User: The target is a DNA repair protein from Flavobacterium, and the binder is an 85-residue minibinder.

Target sequence: MDLIISHIEIMNNLSNLGEFTIGYKYCSNIKDRPQLHSTKDAFQVLKMIYDTDRLGIQEQFVVVFLNNSNIVIGCCNLFTGSLNSTTVDLRLIIASALKLMATGIIISHNHPSGRMKASESDILLTRRLKQALALIDIILIDHIIISPFDEYLSLKEDGIF

Starting binder: GFAERKAAVLRVNRPKLRAKRARQMELSRQLREAEERDGGDLARQRELRRMIDRVIVDHANVAYDTFPQLEAIREEEAADRARNN

Backbone model:
């Protein structure tokens, strides 16, 4: 999957977030947006967004925005640091999704330890975000946990939500 | 009961949310038409983008005001079920 990732800036009047950036970048020689057909396709896109040198040392939280054809229309490495339902900025995710006119979202974070099991905090975050997005007719497609060792866990496939 | 309380919140807020989406789509259509006219009115394009941003902010505000109300009801419902098991 040779991917184009678009850079999109958040408008100031939505919130003053300071340390978060939504990124979307086109490849100069290819103007394709990847279409996702599987969890494995999603994993390949996620690897292009993460700072892969830090997967074993720092938690990162990534969002991928999709249209109704499962084409990636935006992506963002939202923050680094401990993940829980209070650190994820729902307002930023909602505003970004509305700006992009997304119909689906994939979220992801990494476990630096390599443990491939969702915590209670991960589950709570996933369910909370699913419910918030449903208000604006956006589907939370998956929450994907990744390891430093080229492994992933799909919370959707595990039946967690 | 809990279902009626959630429905009441949605009855008030879902039409507001849908109206904001519809407004955004209409403004976006107007912007695309303005952009397709080469040498078009750049002031009009800037105004449309500003209007779209305002609608997005308003849409997000309605959603962000609505979700905690539903969350509170769901938390009460979960606690009630735990006590009755």
């Amino acid at each position: 999957m040779d991917l184009i990732i678009s850079h999109i800036e958040i408008m100031n009047n939505l919130s003053n977030l300071g340390e978060f950036t939504i990124g979307y970048k086109y490849c100069s020689n290819i103007k394709d947006r990847p279409q996702l057909h599987s969890t494995k396709d999603a994993f390949q896109v996620l690897k292009m967004i993460y700072d892969t040198d830090r997967l074993g040392i720092q938690e990162q939280f990534v969002v991928v925005f999709l249209n109704n054809s499962n084409i990636v229309i935006g992506c963002c490495n939202l923050f680094t640091g401990s993940l829980n339902s209070t650190t994820v900025d729902l307002r930023l995710i909602i505003a970004s999704a509305l700006k992009l006119m997304a119909t689906g979202i994939i979220i992801s974070h990494n476990h630096p330890s390599g443990r491939m099991k969702a915590s209670e905090s991960d589950i709570l975050l996933t369910r909370r975000l699913k419910q918030a997005l449903a208000l604006i007719d956006i589907i939370l497609i998956d929450h994907i946990i990744i390891s430093p060792f080229d492994e992933y866990l799909s919370l959707k496939e595990d039946g967690i939500f | 009961g809990f279902a009626e309380r959630k429905a009441a919140v949605l009855r008030v807020n879902r039409p507001k949310l849908r109206a904001k989406r519809a407004r955004q789509m209409e403004l976006s259509r107007q912007l695309r038409e303005a952009e397709e006219r080469d040498g078009g009115d750049l002031a009009r394009q800037r105004e449309l983008r500003r209007m779209i941003d305002r609608v997005i902010v308003d849409h997000a505000n309605v959603a962000y005001d609505t979700f905690p109300q539903l969350e509170a009801i769901r938390e009460e419902e979960a606690a009630d079920r735990a006590r009755n098991n």

What is the site like?

Model: It is a mostly helical surface, where the target's hydrophobic Leu90, Ile94, Ala95, Leu98, Ala132, Leu135 and Ile136 lie alongside charged Arg91, Lys99 and Arg128. The binder meets it mainly through helix 2, with Leu17 and Gln24 contributing from helix 1. All structures and binding outcomes here are computed predictions, and none comes from an experiment.

User: What does Ile56→Val do in the binder?

Model: It is predicted to be neutral. On helix 2, isoleucine rests against target Lys99, and the shorter valine meets both Lys99 and Leu98. Binder Tyr64 also gains contact with target Ile94 and a hydrogen bond to the Arg91 backbone, without net benefit. The starting sequence remains the working design.

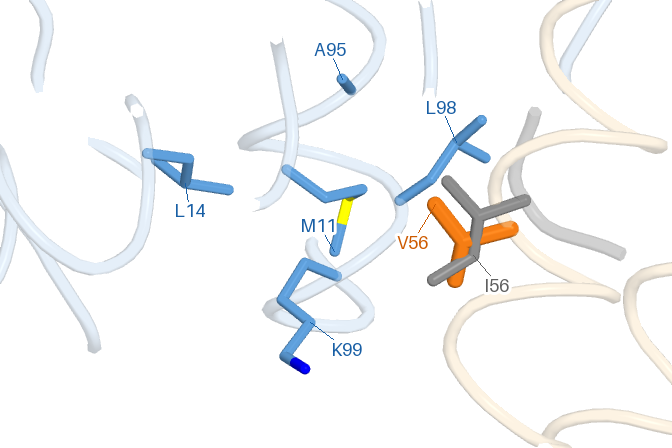
Ile56→Val near target Ala95, Leu98 and Lys99, with the old side chain gray, the new one orange and target residues blue. Each close-up shows one of several predicted models, with close polar atoms joined by dashes; a bond that most other predictions lack is treated as absent in the text.

User: What about Arg21→Lys with Arg74→Gln?

Model: This variant is predicted to bind better and becomes the working design. On helix 1, Arg21 has no steady partner, whereas lysine forms a salt bridge with target Asp137. On helix 2, Gln74 keeps the hydrogen bond to target Gln131 but gives up arginine's packing there. The new charge pair plausibly helps, though neither replacement is tested alone.

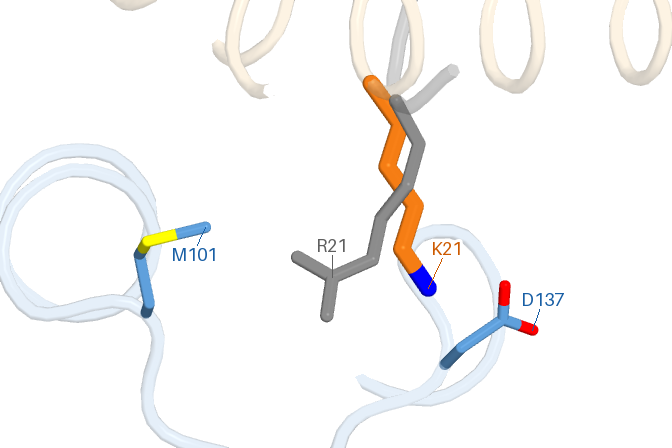
Arg21→Lys beside target Met101 and Asp137.

User: And Arg14→His, Asp53→Arg and Phe67→Asp?

Model: The variant is predicted to bind far worse, and it cannot be placed reliably on the target. In the working design, Arg14 has no steady contact, Asp53 pairs with target Lys99, and Phe67 lies against target Leu90, Arg128 and Ala132. Reversing one charge and putting another on a largely hydrophobic patch are both likely costs.

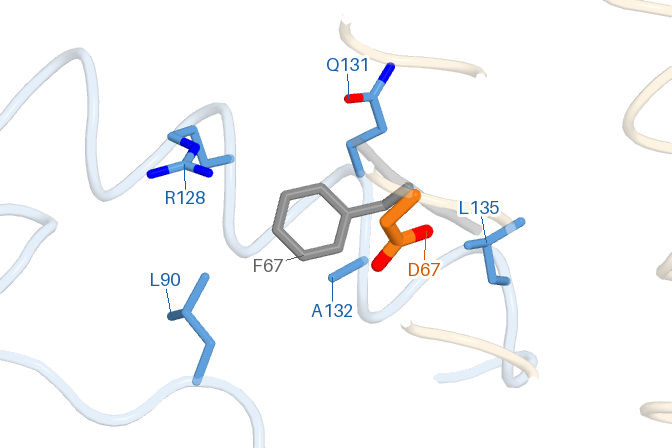
Phe67→Asp overlaid on the earlier design's pose, with target Leu90, Arg128 and Ala132.

User: How does Ile56→Val fare in the current working design?

Model: Here it is predicted to be deleterious. Ile56 now reaches target Ala95, Leu98 and Lys99, and valine, one carbon smaller, loses Ala95. That may explain why a previously neutral replacement now costs something, despite added contacts with target Leu135 elsewhere.

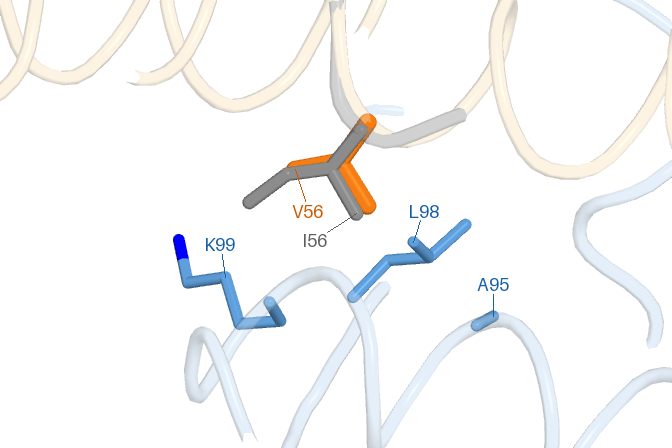
Ile56→Val with target Ala95, Leu98 and Lys99, the old binder overlaid on the new pose.

User: What happens with Ile56→Phe, Ala60→Gly and Glu71→Ile?

Model: This is expected to be a much weaker binder, with no dependable bound structure. The original Ile56 and Ala60 both touch target Ala95, while Glu71 forms a salt bridge with target Arg128. A bulky ring, a helix-loosening glycine and a lost charge could each contribute.

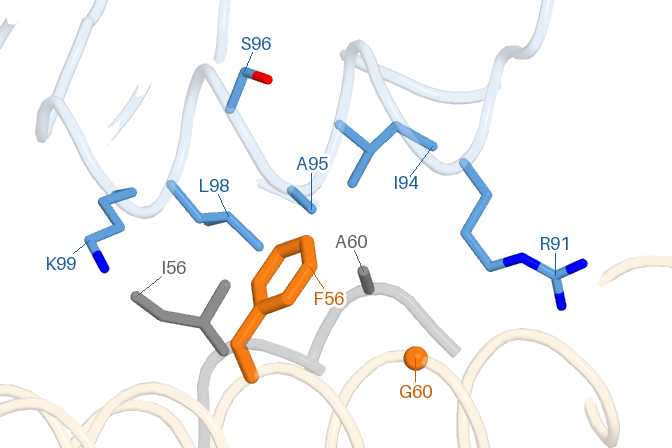
Ile56→Phe and Ala60→Gly overlaid on the earlier design's pose, near target Ala95, Leu98 and Lys99.

User: How about Leu17→Phe, Arg37→Ser and His59→Phe?

Model: Together they are predicted to be strongly deleterious. Binder Phe17 keeps leucine's contact with target Leu135 and adds Ile136, Phe59 meets target Leu98 and Ile136 as histidine does, and position 37 stays unengaged. Binder Lys21 loses target Asp137, but binder Arg14 takes it up, so the contacts do not explain so large a drop.

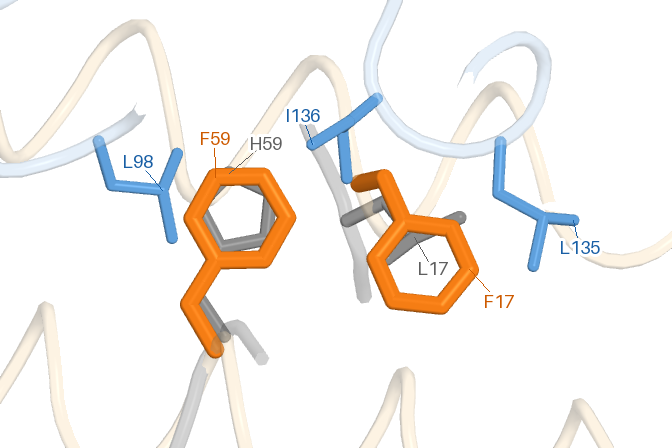
His59→Phe and Leu17→Phe with target Leu98, Leu135 and Ile136.

User: What of Glu35→Gln with Ala63→Ile?

Model: The variant is predicted to bind much more weakly. Position 35 has no steady contact either way. Ala63 only grazes target Leu135 and Ile136, whereas isoleucine presses on Ile94 and Ile136. Its bulk may shift the binder, whose Lys21, Ala60 and Phe67 lose target Asp137, Ala95 and Leu90, respectively.

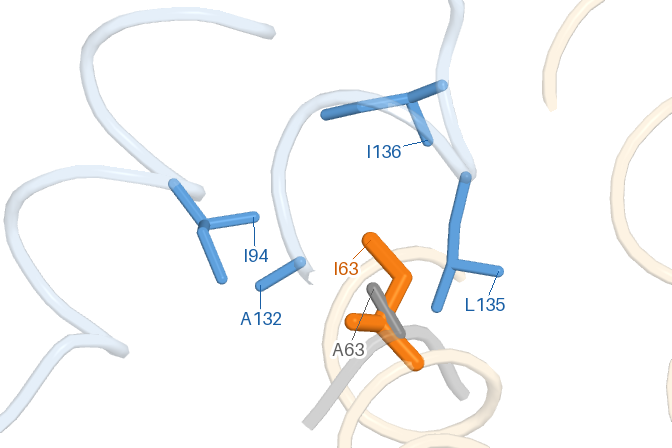
Ala63→Ile near target Ile94, Leu135 and Ile136, the old binder overlaid on the new pose.

User: And Arg49→Leu, Tyr64→Trp and Phe67→Trp?

Model: This combination is predicted to bind far worse. Position 49 stays off the interface. Trp64 keeps tyrosine's contact with target Arg91 and adds Leu90, while Trp67 retains target Arg128 and Ala132 but loses Leu90. Two larger rings may fit this patch poorly.

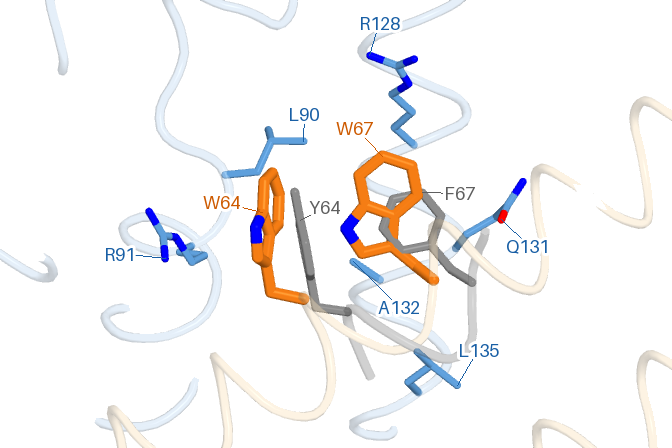
Phe67→Trp and Tyr64→Trp with target Leu90, Arg91, Arg128 and Ala132.

User: What do Ala60→Asn and Leu70→Val do?

Model: They are predicted to be highly deleterious, leaving the binder's placement uncertain. In the working design, Ala60 sits against target Ala95, and Leu70 just brushes target Gln131 and Leu135. A larger, polar asparagine probably suits that close hydrophobic contact badly, though valine may share the blame.

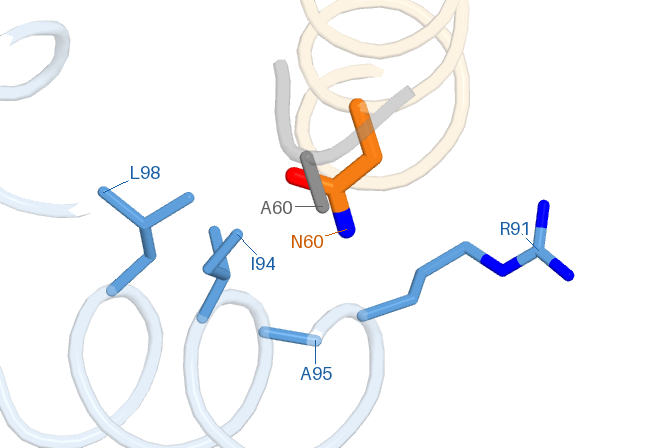
Ala60→Asn overlaid on the earlier design's pose, with target Ile94, Ala95 and Leu98.

User: What about Ala60→Gly alone?

Model: It is predicted to bind worse. Glycine loses alanine's contact with target Ala95 and only skims Ile94 and Leu98. The methyl group apparently matters, whether by filling a small space or by steadying helix 2.

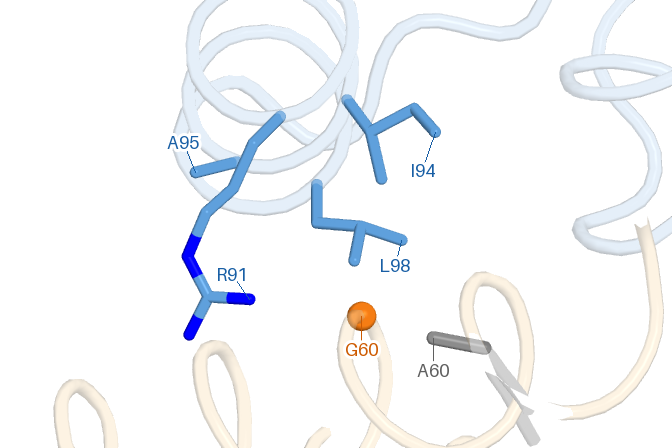
Ala60→Gly facing target Ile94, Ala95 and Leu98.

User: And Tyr64→Gln?

Model: This is expected to be a weaker binder. Tyrosine lies against target Arg91, while glutamine hardly reaches Arg91 or Leu90. Binder Glu71 also loses its packing against target Arg128. A broad ring seems to cover the arginine better than a flexible amide.

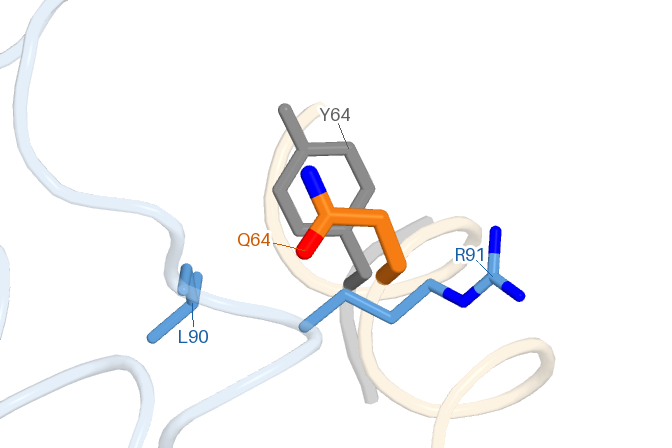
Tyr64→Gln beside target Leu90 and Arg91.

User: How do Gln24→Met, Ala60→Val and Leu70→Ile fare?

Model: The variant is predicted to bind far more weakly. Met24 trades a hydrogen bond to the target's Leu98 backbone for packing against Leu98 and Met101. Val60 touches target Arg91 as well as Ala95, and position 70 stays marginal. Crowding at position 60 may shift the binder, as its Lys21 and Phe67 lose target Asp137 and Leu90, although other binder residues take over both.

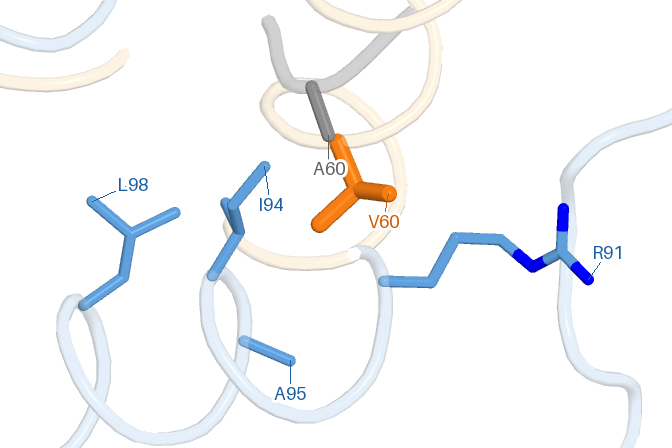
Ala60→Val among target Arg91, Ile94, Ala95 and Leu98.

User: What about Arg14→Ile with Asp53→Lys?

Model: The pair is predicted to be strongly deleterious. Position 14 goes from no steady contact to grazing target Leu135. Lys53 loses aspartate's salt bridge to target Lys99, and binder Ile56 slips off target Leu98. Repulsion between the lysines is a reasonable suspect, consistent with the earlier variant containing Arg53.

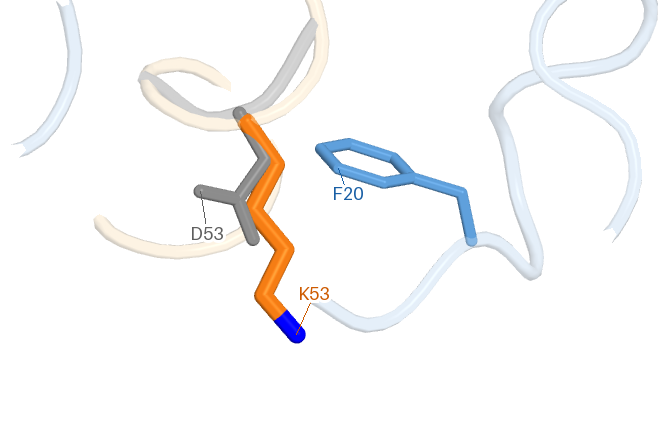
Asp53→Lys with target Phe20, the old binder overlaid on the new pose.

User: And Glu35→Met, His59→Phe and Gln74→Glu?

Model: This is expected to be a far weaker binder, and no trustworthy arrangement emerges. In the working design, Glu35 is unengaged, His59 contacts target Leu98 and Ile136, and Gln74 hydrogen-bonds to target Gln131. Both variants containing Phe59 fare badly, but neither isolates it.

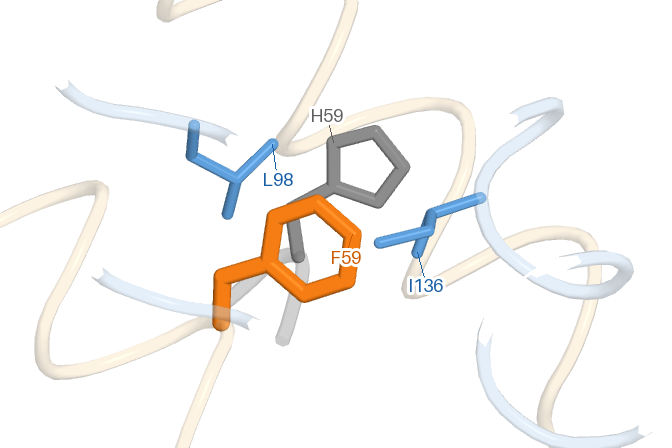
His59→Phe with target Leu98 and Ile136.

User: What comes of Leu17→Phe with Asn61→Ser?

Model: The variant is predicted to bind more weakly. Binder Phe17 again touches target Ile136 in addition to Leu135, while serine loses asparagine's faint contact with target Arg91. The bridge from binder Lys21 to target Asp137 disappears in both Phe17 variants, suggesting that the ring disturbs the seating of helix 1.

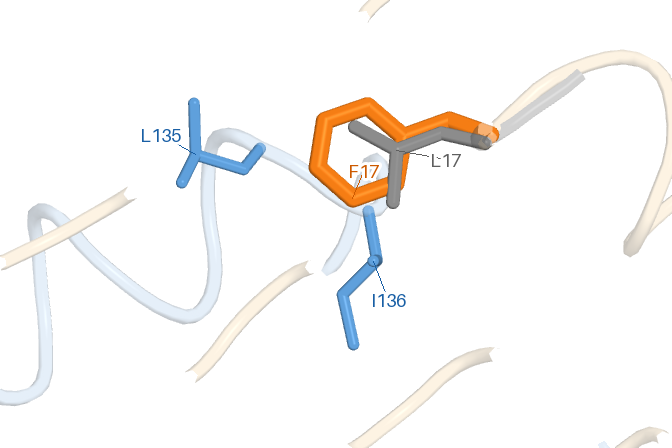
Leu17→Phe near target Leu135 and Ile136, the old binder overlaid on the new pose.

User: How about Arg14→Met, Asn61→Tyr and Gln74→Thr?

Model: This set is predicted to bind much worse. Where Asn61 only brushes target Arg91, tyrosine hydrogen-bonds to it and to the target's Ile5 and His7 backbone, with added packing. Met14 grazes target Leu135, unlike arginine, and Thr74 loses the hydrogen bond to target Gln131. That loss may contribute, but the contacts leave the size of the drop unexplained.

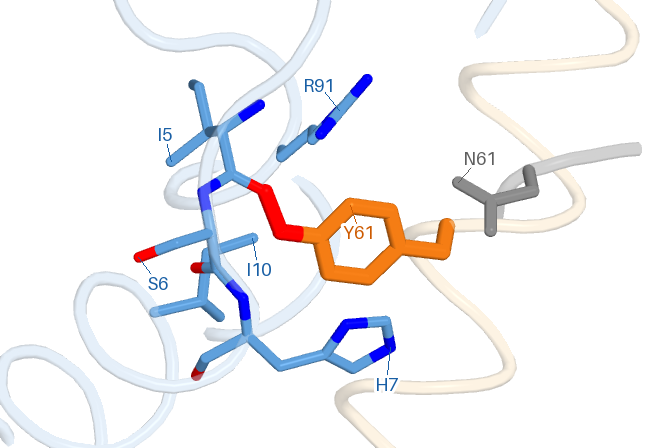
Asn61→Tyr with target Ile5, His7, Ile10 and Arg91.

User: What does Gln24→His do?

Model: It is predicted to be beneficial and joins the working design. On helix 1, glutamine's hydrogen bond to the target's Leu98 backbone gives way to histidine resting against Met101 in a target loop. Binder Met25 also reaches Met101, and binder Tyr64 gains target Leu90. Packing a ring against methionine appears to be worth more here than the hydrogen bond.

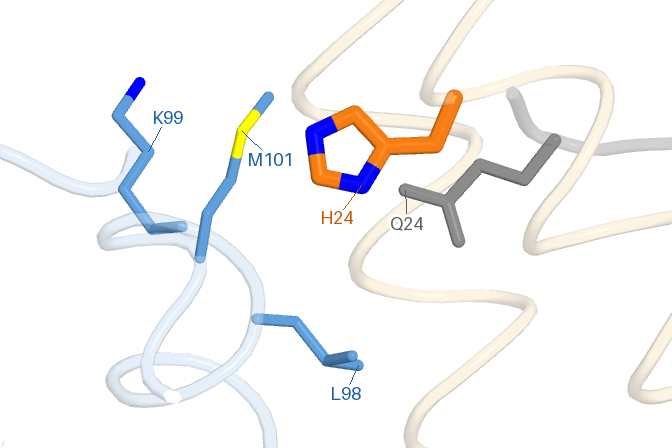
Gln24→His beside target Leu98, Lys99 and Met101.

User: And Ile56→Val, Val57→Ser and Pro68→Leu?

Model: This variant is predicted to bind more tightly and becomes the working design. Val56 keeps target Leu98 and Lys99 but loses Ala95. Ser57 gives up valine's contact with target Phe20 and skims the target's Leu17 and Gly18. Leu68 grazes target Arg128, where proline has no steady contact. Removing proline may relax helix 2, helping binder Tyr64 and Leu70 reach target Ile94 and Leu135. No replacement can take sole credit, though Val56 by itself brings no gain in earlier backgrounds.

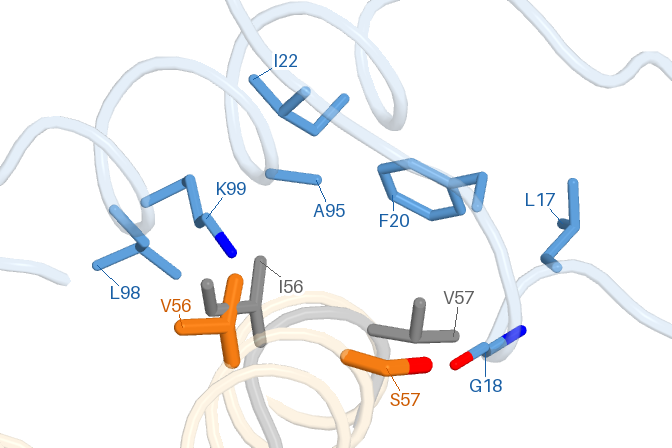
Ile56→Val and Val57→Ser with target Leu17, Gly18, Phe20, Leu98 and Lys99.

User: Which design is best overall?

Model: The current working design, which is predicted to bind far better than the start. It carries Arg21→Lys, Gln24→His, Ile56→Val, Val57→Ser, Pro68→Leu and Arg74→Gln, and its interface is modelled with confidence.

Final binder: GFAERKAAVLRVNRPKLRAKKARHMELSRQLREAEERDGGDLARQRELRRMIDRVVSDHANVAYDTFLQLEAIQEEEAADRARNN

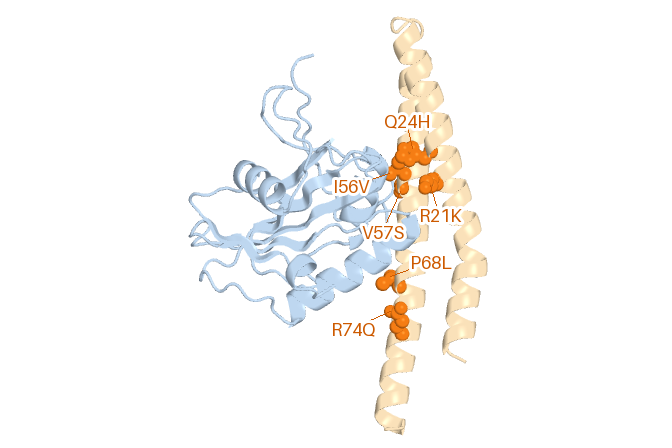
The whole final complex, with the target pale blue, the binder pale orange and side chains that differ from the start as orange spheres.

User: What does this target want from a binder?

Model: The predictions favor a closely fitted, largely hydrophobic face on helix 2. Binder Tyr64 covers target Leu90, Arg91 and Ile94, and binder Phe67 spans target Leu90, Arg128, Gln131 and Ala132. Small Ala60 fits against target Ala95. Binder Val56 and His59 meet target Leu98, while binder Leu17, Thr66 and Leu70 gather around target Leu135.

Around that core, they favor complementary charges, with binder Lys21, Asp53 and Glu71 opposite target Asp137, Lys99 and Arg128. Binder His24 supplies a ring for target Met101, and binder Asn61 a hydrogen bond to target Arg91.

They disfavor glycine at binder position 60 and glutamine at 64. On the less certain evidence of combined replacements, they also argue against a positive charge at 53, aspartate at 67, and extra bulk at 17, 59, 60, 61, 63, 64 or 67, even when the larger side chain adds contacts.